# Designing a nanobody against a DUF6891 domain-containing protein

Our target is a DUF6891 domain-containing protein from Phycisphaerales: MTKDHTTMTTPTTNTTPRSTPRMTPDEVRDAIRAAFRNLRGRGYFCRMNFTCCSTCAWYEVPEGRAGKVVFYHRQDAQHLAEDGCCMLGWSGDGQEICEALREAGLKVEWNGSSDTRIQVASH

Our starting nanobody, numbered sequentially along its chain: QVQLQESGGGLVQAGGSLRLSCAASGIIFSDYILAWYRQTPGKQRERIAIIVNPSRIKYVDSVKGRFTISRDDAKNTMYLQMNSLIPEDTAVYYCNLRPIDSYGPLPFWGRGTQVTVSS

Folding the sequences together gives this model.
């Protein structure tokens, strides 16, 4: 076979991708699980699907563990399944938590304030 | 603007009592879960008491039977009654407000009030 395939350079468009390839909701959940395993090794109380809501979650955190906590509750898990993102309840070192989440491949949004929750999502 | 003010801290001898207050403006207290935290230098903040309502209250073991958390939503004020104080209770005490609805109002921390228990 002696015929060459012609390859043409595609004309450059002005469209720039805004994000990395999307993770599925299952991939986001698996990344959260990996980050939570890492944080448990650093002494954090970490739970997925931890109770129904924020009120019950904070009340149910074991005594003595509320200084280092990361969780999402079942209502948050619904947003994860539908939208690929969720808010995390947390206490402790927000920078440390964000680093572990990013190391697991998650997009992390947090304004640096102890008064706000941390959001995770697909890129 | 939301403002939180802790008061009632100070120096007290071991065995004594203090009553801490956390008064808030610019919010509706009934939208929040309330807690007291404390922190000694070089250590992480420890949640010592949490109150959802009068039937749902928890304490860490080190303060059970000595400390009592309460809330008065009509006055937007939370209290911590601290009895039988010991030097290990020396810390900065912070009030903490977390919204009942995770997607509702923001959480808040007080600026802290010092409690010092002398032996």
């Amino acid at each position: 076979m002696t015929k060459d395939h012609t390859t043409m350079t595609t004309p450059t468009t002005n469209t720039t991708p805004r994000s990395t390839p999307r993770m599925t909701p299952d991939e986001v959940r698996d990344a959260i699980r990996a980050a939570f395993r890492n944080l448990r090794g650093r002494g954090y109380f970490c739970r997925m699907n931890f109770t129904c809501c924020s009120t019950c979650a904070w009340y149910e955190v074991p005594e003595g563990r509320a200084g280092k906590v990361v969780f999402y509750h079942r209502q948050d898990a619904q947003h994860l399944a539908e939208d690929g993102c969720c808010m995390l309840g947390w206490s402790g070192d927000g920078q440390e938590i964000c680093e572990a989440l990013r190391e697991a491949g998650l997009k992390v949004e947090w304004n640096g304030s102890s008064d706000t929750r941390i959001q995770v999502a697909s890129h | 603007q939301v403002q939180l003010q802790e008061s009632g801290g100070g120096l007290v001898q071991a065995g004594g009592s203090l009553r801490l207050s956390c008064a808030a403006s610019g919010i509706i207290f009934s939208d929040y879960i309330l807690a007291w935290y404390r922190q000694t230098p070089g250590k992480q903040r420890e949640r010592i008491a949490i109150i959802v309502n009068p039937s749902r209250i928890k304490y860490v073991d080190s303060v059970k039977g000595r400390f009592t958390i309460s809330r008065d939503d009509a006055k937007n004020t939370m209290y911590l009654q601290m009895n039988s104080l010991i030097p290990e209770d020396t810390a900065v005490y912070y009030c903490n407000l977390r919204p009942i609805d995770s997607y509702g109002p923001l959480p808040f921390w007080g600026r802290g009030t010092q409690v010092t228990v002398s032996s």

No affinities have been measured here; every structure and outcome is a prediction.

## Trial 1

We begin with three binder mutations: I to L at position 33 in CDR1, and P to S at position 107 and F to K at position 108 in CDR3. I33 rests on target T55, while P107 packs against target D115 and F108 only grazes it.

Predicted binding is stronger, making this our incumbent. L33 additionally reaches target W58, S107 hydrogen-bonds to the backbone of target S114 and D115, and K108 forms a salt bridge with D115. Binder L106 also settles onto target G89 and W90. Better packing and charge pairing may both help, but we cannot divide the credit.

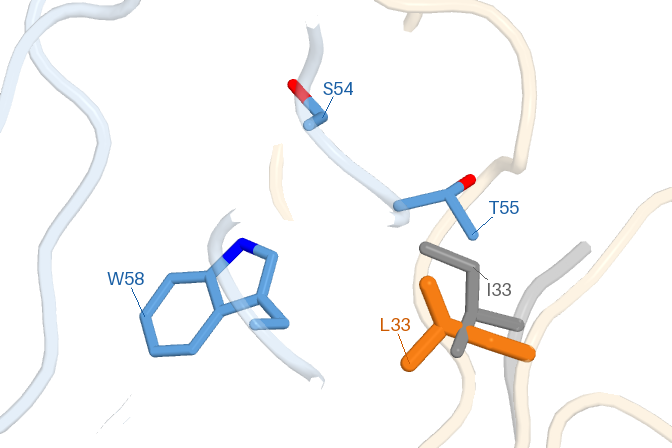
I to L at position 33 beside target S54, T55 and W58, with the old side chain gray, the new one orange and target residues blue. The close-ups each come from a single predicted structure, whose polar contacts are dashed; some don't hold up in repeat predictions, and the text doesn't count them.

## Trial 2

Next comes K to R at position 58 in CDR2. The lysine lies against target Y59 and hydrogen-bonds to its backbone.

Predicted affinity hardly moves, so we keep lysine. Arginine preserves those contacts, adding a backbone hydrogen bond to target V61 and a salt bridge with target E63. Meanwhile, binder L33 loses target W58, which may cancel the gain.

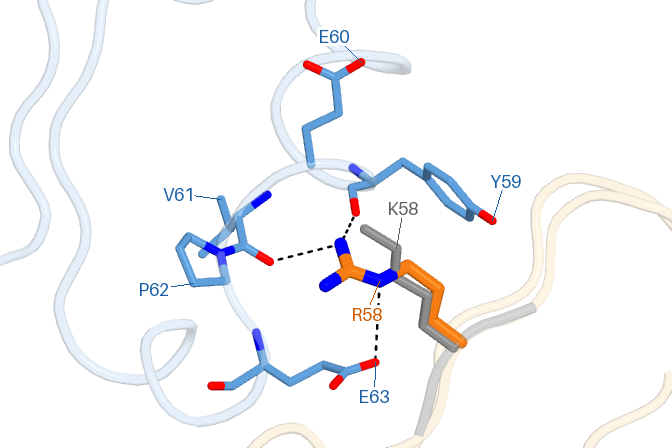
K to R at position 58, with target Y59, E60, V61, P62 and E63.

## Trial 3

Now we pair R to V at position 56 in CDR2 with S to T at position 107. R56 leans on target Y59, and S107 bonds to the backbone of target S114 and D115.

Predicted binding is far weaker. The complex cannot be modelled reliably, so we have no new contacts to read. Both replacements branch close to the backbone and might crowd their sites, but either could be responsible.

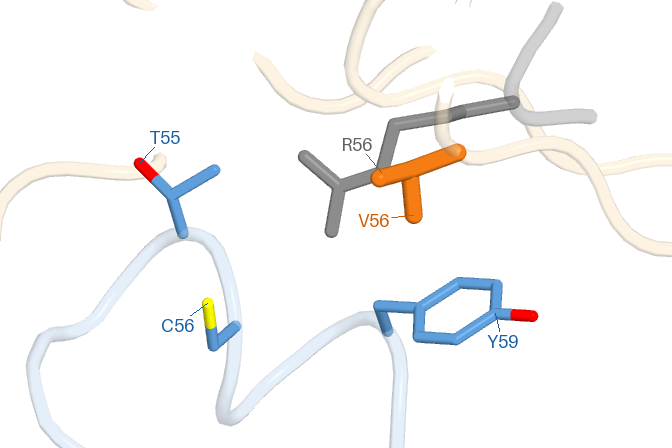
R to V at position 56, with target T55, C56 and Y59.

## Trial 4

Consider G to R at position 104, where CDR3 just brushes target R117.

This variant underperforms in silico. The arginine makes no firmer contact, and binder L106 loses its packing on target G89 and W90 and its backbone bond to target D115. Perhaps the loop needs glycine's flexibility, or a positive charge sits poorly near R117.

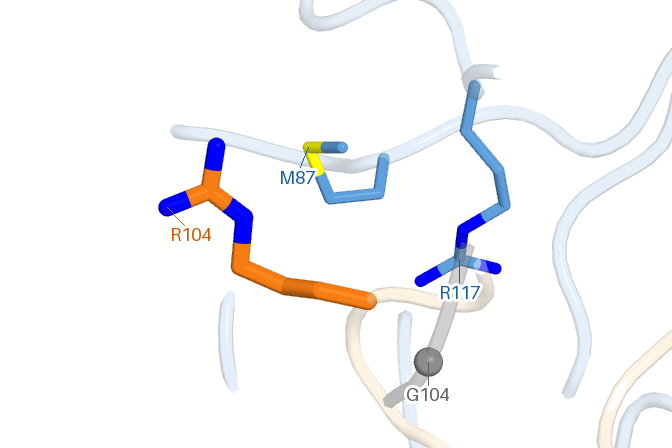
G to R at position 104, with target M87 and R117.

## Trial 5

Three mutations arrive together in CDR3: Y to E at position 103, S to A at position 107 and K to Q at position 108. Y103 lightly touches target Q75, H79 and R117, S107 bonds to the S114 and D115 backbone, and K108 pairs with D115.

Predicted affinity falls sharply. E103 finds no firm partner. A107 keeps the bond between backbones but, lacking a hydroxyl, loses target S114, and neutral Q108 cannot form the salt bridge. These losses plausibly add up, though none is tested alone.

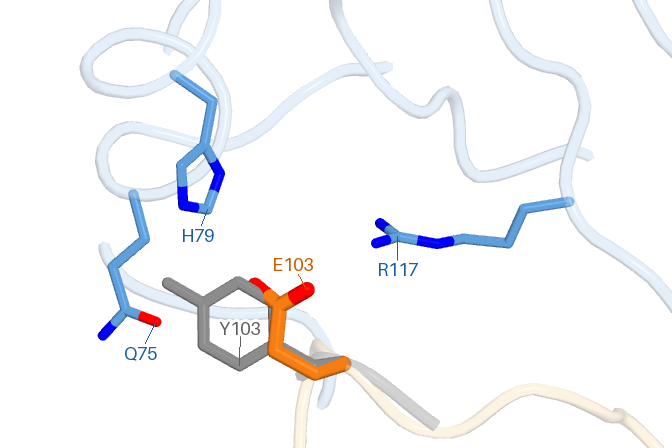
Y to E at position 103, with target Q75, H79 and R117.

## Trial 6

We turn to I to H at position 100 in CDR3. The isoleucine hydrogen-bonds to target T55 through its backbone.

The mutation is predicted to boost binding, and it joins the incumbent. Histidine both packs against T55 and bonds to it with its side chain; a polar ring probably suits a threonine better than plain hydrocarbon does. Elsewhere, binder R47 gains a salt bridge with target E63, and binder S102 a hydrogen bond to target H73.

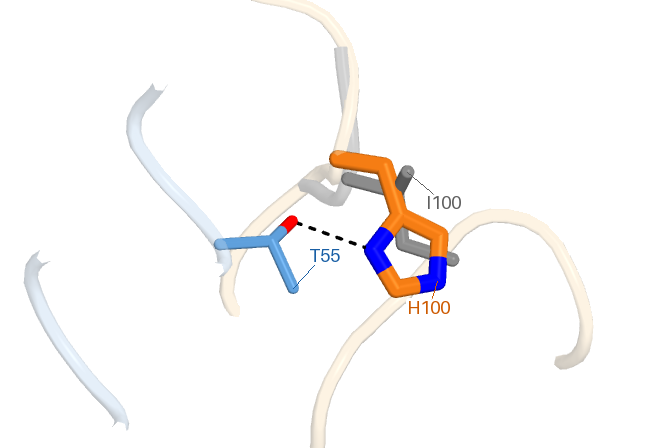
I to H at position 100, next to target T55.

## Trial 7

Here we combine L to D at position 33, S to R at position 102 and S to T at position 107. L33 covers target T55 and W58. In CDR3, S102 hydrogen-bonds to target H73 and R117, and S107 to target S114 and D115.

The combination is predicted to diminish binding greatly. D33 bonds to T55 but leaves W58, R102 has no stable partner, and T107 loses S114. Binder L106 again slips off target G89 and W90. Lost hydrophobic packing and repulsion from target R117 are both candidate explanations.

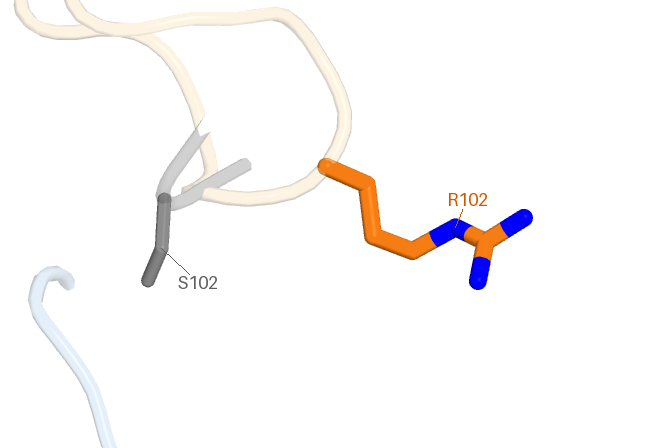
S to R at position 102, with the old binder overlaid on the new pose and no target residue near enough to draw.

## Trial 8

What about D to P at position 101? This CDR3 aspartate makes only glancing contact with target R117.

Predicted affinity is much lower, and no dependable pose emerges. So light a contact hardly explains this. Proline restricts the backbone and removes its amide hydrogen, so it may distort the loop between binder H100 and S102.

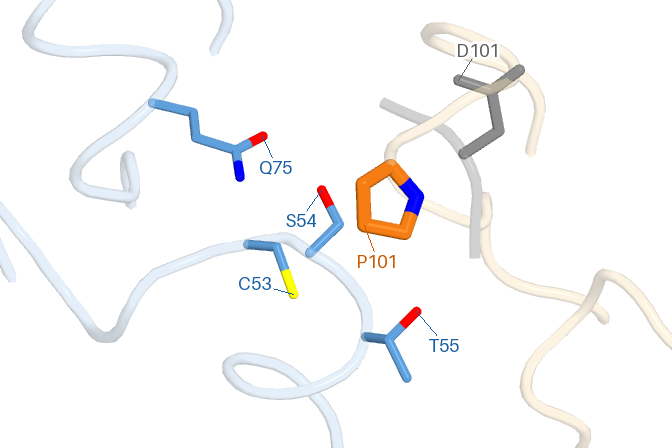
D to P at position 101, with target C53, S54, T55 and Q75.

## Trial 9

Our next pair is S to D at position 102 and L to K at position 106. S102 bonds to target H73 and R117. L106, also in CDR3, nestles against target G89, W90, T116 and R117, with a backbone bond to D115.

Predicted binding is about the same, and the incumbent stands. D102 hydrogen-bonds to target S54 and H73 and forms a salt bridge with R117, although it approaches the negative target D76. K106 retains only T116, and binder S107 loses target S114. A gain at one position may be masking a loss at the other.

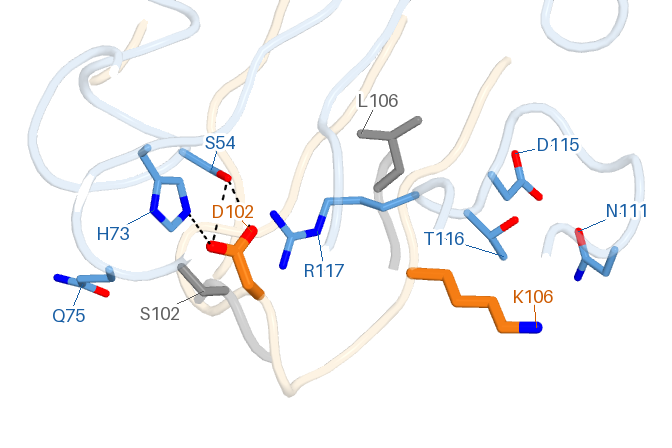
S to D at position 102 and L to K at position 106, with target S54, H73, Q75, N111, D115, T116 and R117.

## Trial 10

We return to CDR2 for R to M at position 56, where arginine packs against target Y59.

Predicted affinity is essentially unchanged, so arginine stays. Methionine lies on the same tyrosine, suggesting that a long, flexible side chain matters here more than a charge.

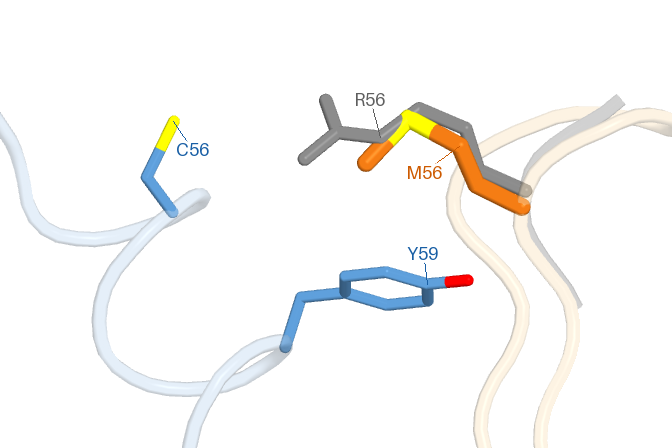
R to M at position 56, with target C56 and Y59.

## Trial 11

Now S to D at position 102 accompanies P to G at position 105. The serine bonds to target H73 and R117, while the CDR3 proline skims target D115.

The pair outperforms the incumbent in silico and replaces it. D102 again engages target S54, H73 and R117, this time with binder L106 retained. G105 still only skims D115. The salt bridge is an appealing explanation, but glycine may also relax the loop, and neither mutation is tested alone.

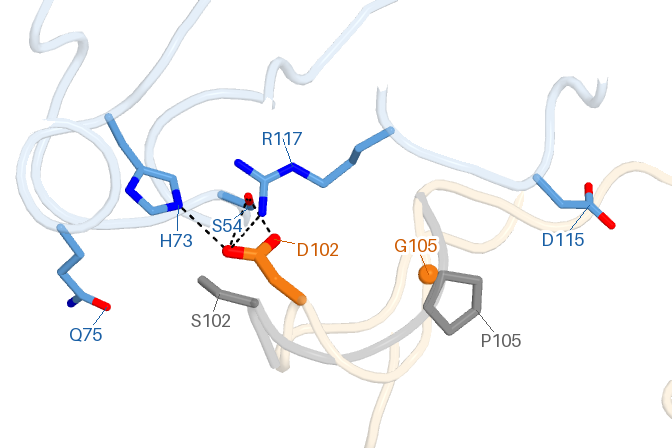
S to D at position 102 and P to G at position 105, with target S54, H73, Q75, D115 and R117.

## Trial 12

Take Y to L at position 59 in the binder's CDR2. This tyrosine has only marginal contact with target E63.

Predicted binding is weaker. Leucine makes no lasting target contact. In CDR3, binder Y103 gains target D76 and H79, while L106 loses target W90, D115 and T116. The tyrosine may support the binder's shape, but its contacts do not explain these shifts.

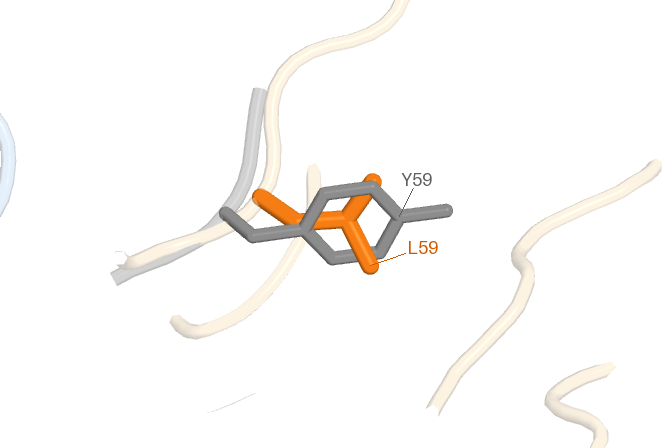
Y to L at binder position 59, with no target residue near enough to draw.

## Trial 13

We try R to W at position 98, where the CDR3 arginine rests on target W58.

Predicted affinity falls. Yet tryptophan touches more of the target, packing on S54, W58, G89 and R117 and hydrogen-bonding to S54. Binder Y103 also gains contacts, but L106 loses target W90, D115 and T116. The bulky ring probably displaces the leucine, at a cost the additions do not repay.

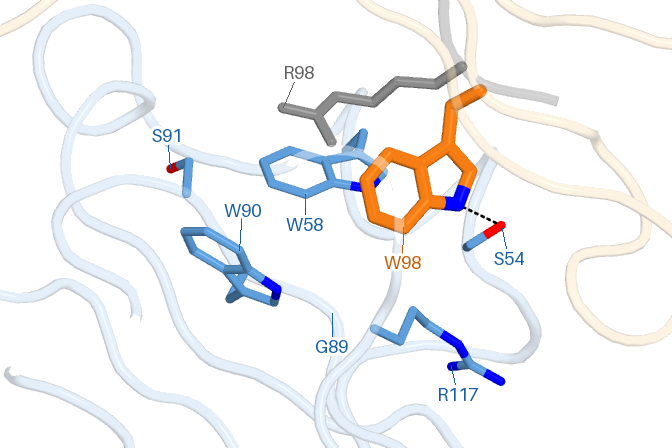
R to W at position 98, with target S54, W58, G89, W90, S91 and R117.

## Trial 14

In CDR2, we make R to Y at position 56 and K to P at position 58. Both existing residues pack on target Y59, and K58 also bonds to its backbone.

The variant underperforms badly in silico, with no trustworthy pose. Proline cannot supply lysine's hydrogen bond and may bend the binder's backbone, though we cannot rule out the tyrosine as a cause.

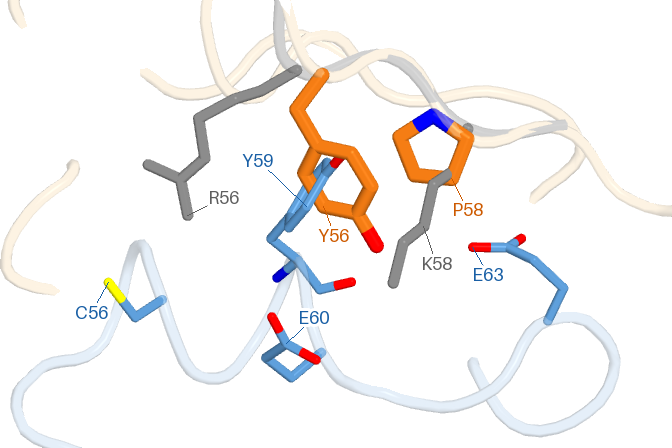
R to Y at position 56 and K to P at position 58, overlaid on the earlier design's pose, with target C56, Y59, E60 and E63.

## Trial 15

We restore two starting residues: H to I at position 100 and K to F at position 108. H100 packs and bonds with target T55, and K108 forms its salt bridge with target D115.

Predicted affinity drops steeply, so both mutations are discarded. The hydrophobic replacements scarcely reach those partners, and binder L33 and L106 lose target W58 and W90, respectively. This fits the benefit of histidine in trial 6, although lysine's share remains uncertain.

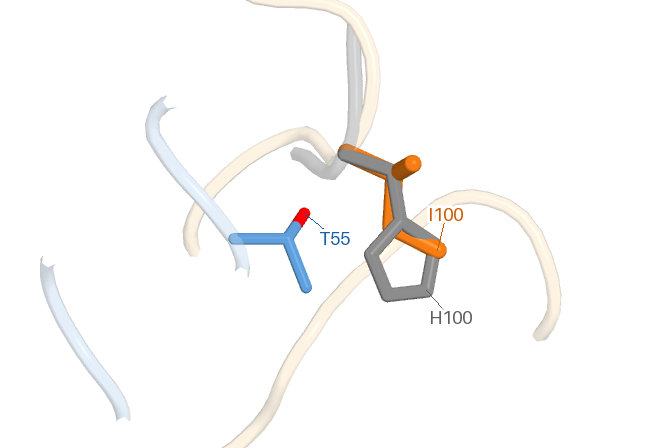
H to I at position 100, next to target T55.

## What this target wants

Our best design comes from trial 11 and carries L33, H100, D102, G105, S107 and K108. Its interface is confidently modelled, and its predicted binding is far stronger than that of the starting nanobody.

Its sequence is: QVQLQESGGGLVQAGGSLRLSCAASGIIFSDYLLAWYRQTPGKQRERIAIIVNPSRIKYVDSVKGRFTISRDDAKNTMYLQMNSLIPEDTAVYYCNLRPHDDYGGLSKWGRGTQVTVSS

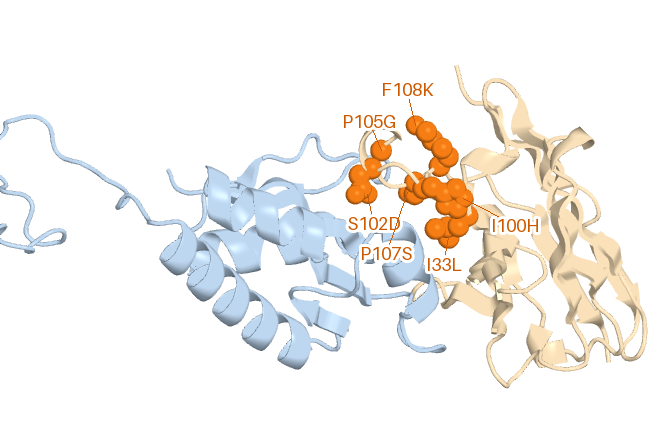
The final complex, with the target pale blue, the binder pale orange and side chains that differ from the start as orange spheres.

The predictions favor covering the target's helical T55, W58 and Y59. Binder L33, I50 and V52 supply hydrophobic packing, joined by long side chains at positions 56, 58 and 98. Histidine at position 100, the one improvement tested alone, adds a polar fit to T55. From the framework, R47 pairs with target E63, and Q44 rests on target K68.

Along CDR3, the predictions favor complementary chemistry, mostly judged in combinations: aspartate at 102 facing target R117, lysine at 108 facing target D115, serine at 107 bonding to the target backbone, and leucine at 106 against target G89 and W90.

They argue against proline at 101, arginine at 104, tryptophan at 98 and leucine at 59, and more tentatively against threonine at 107 and proline at 58. Above all, be wary of dislodging binder L106: its contacts erode in several variants with lower predicted affinity, even when new ones appear elsewhere.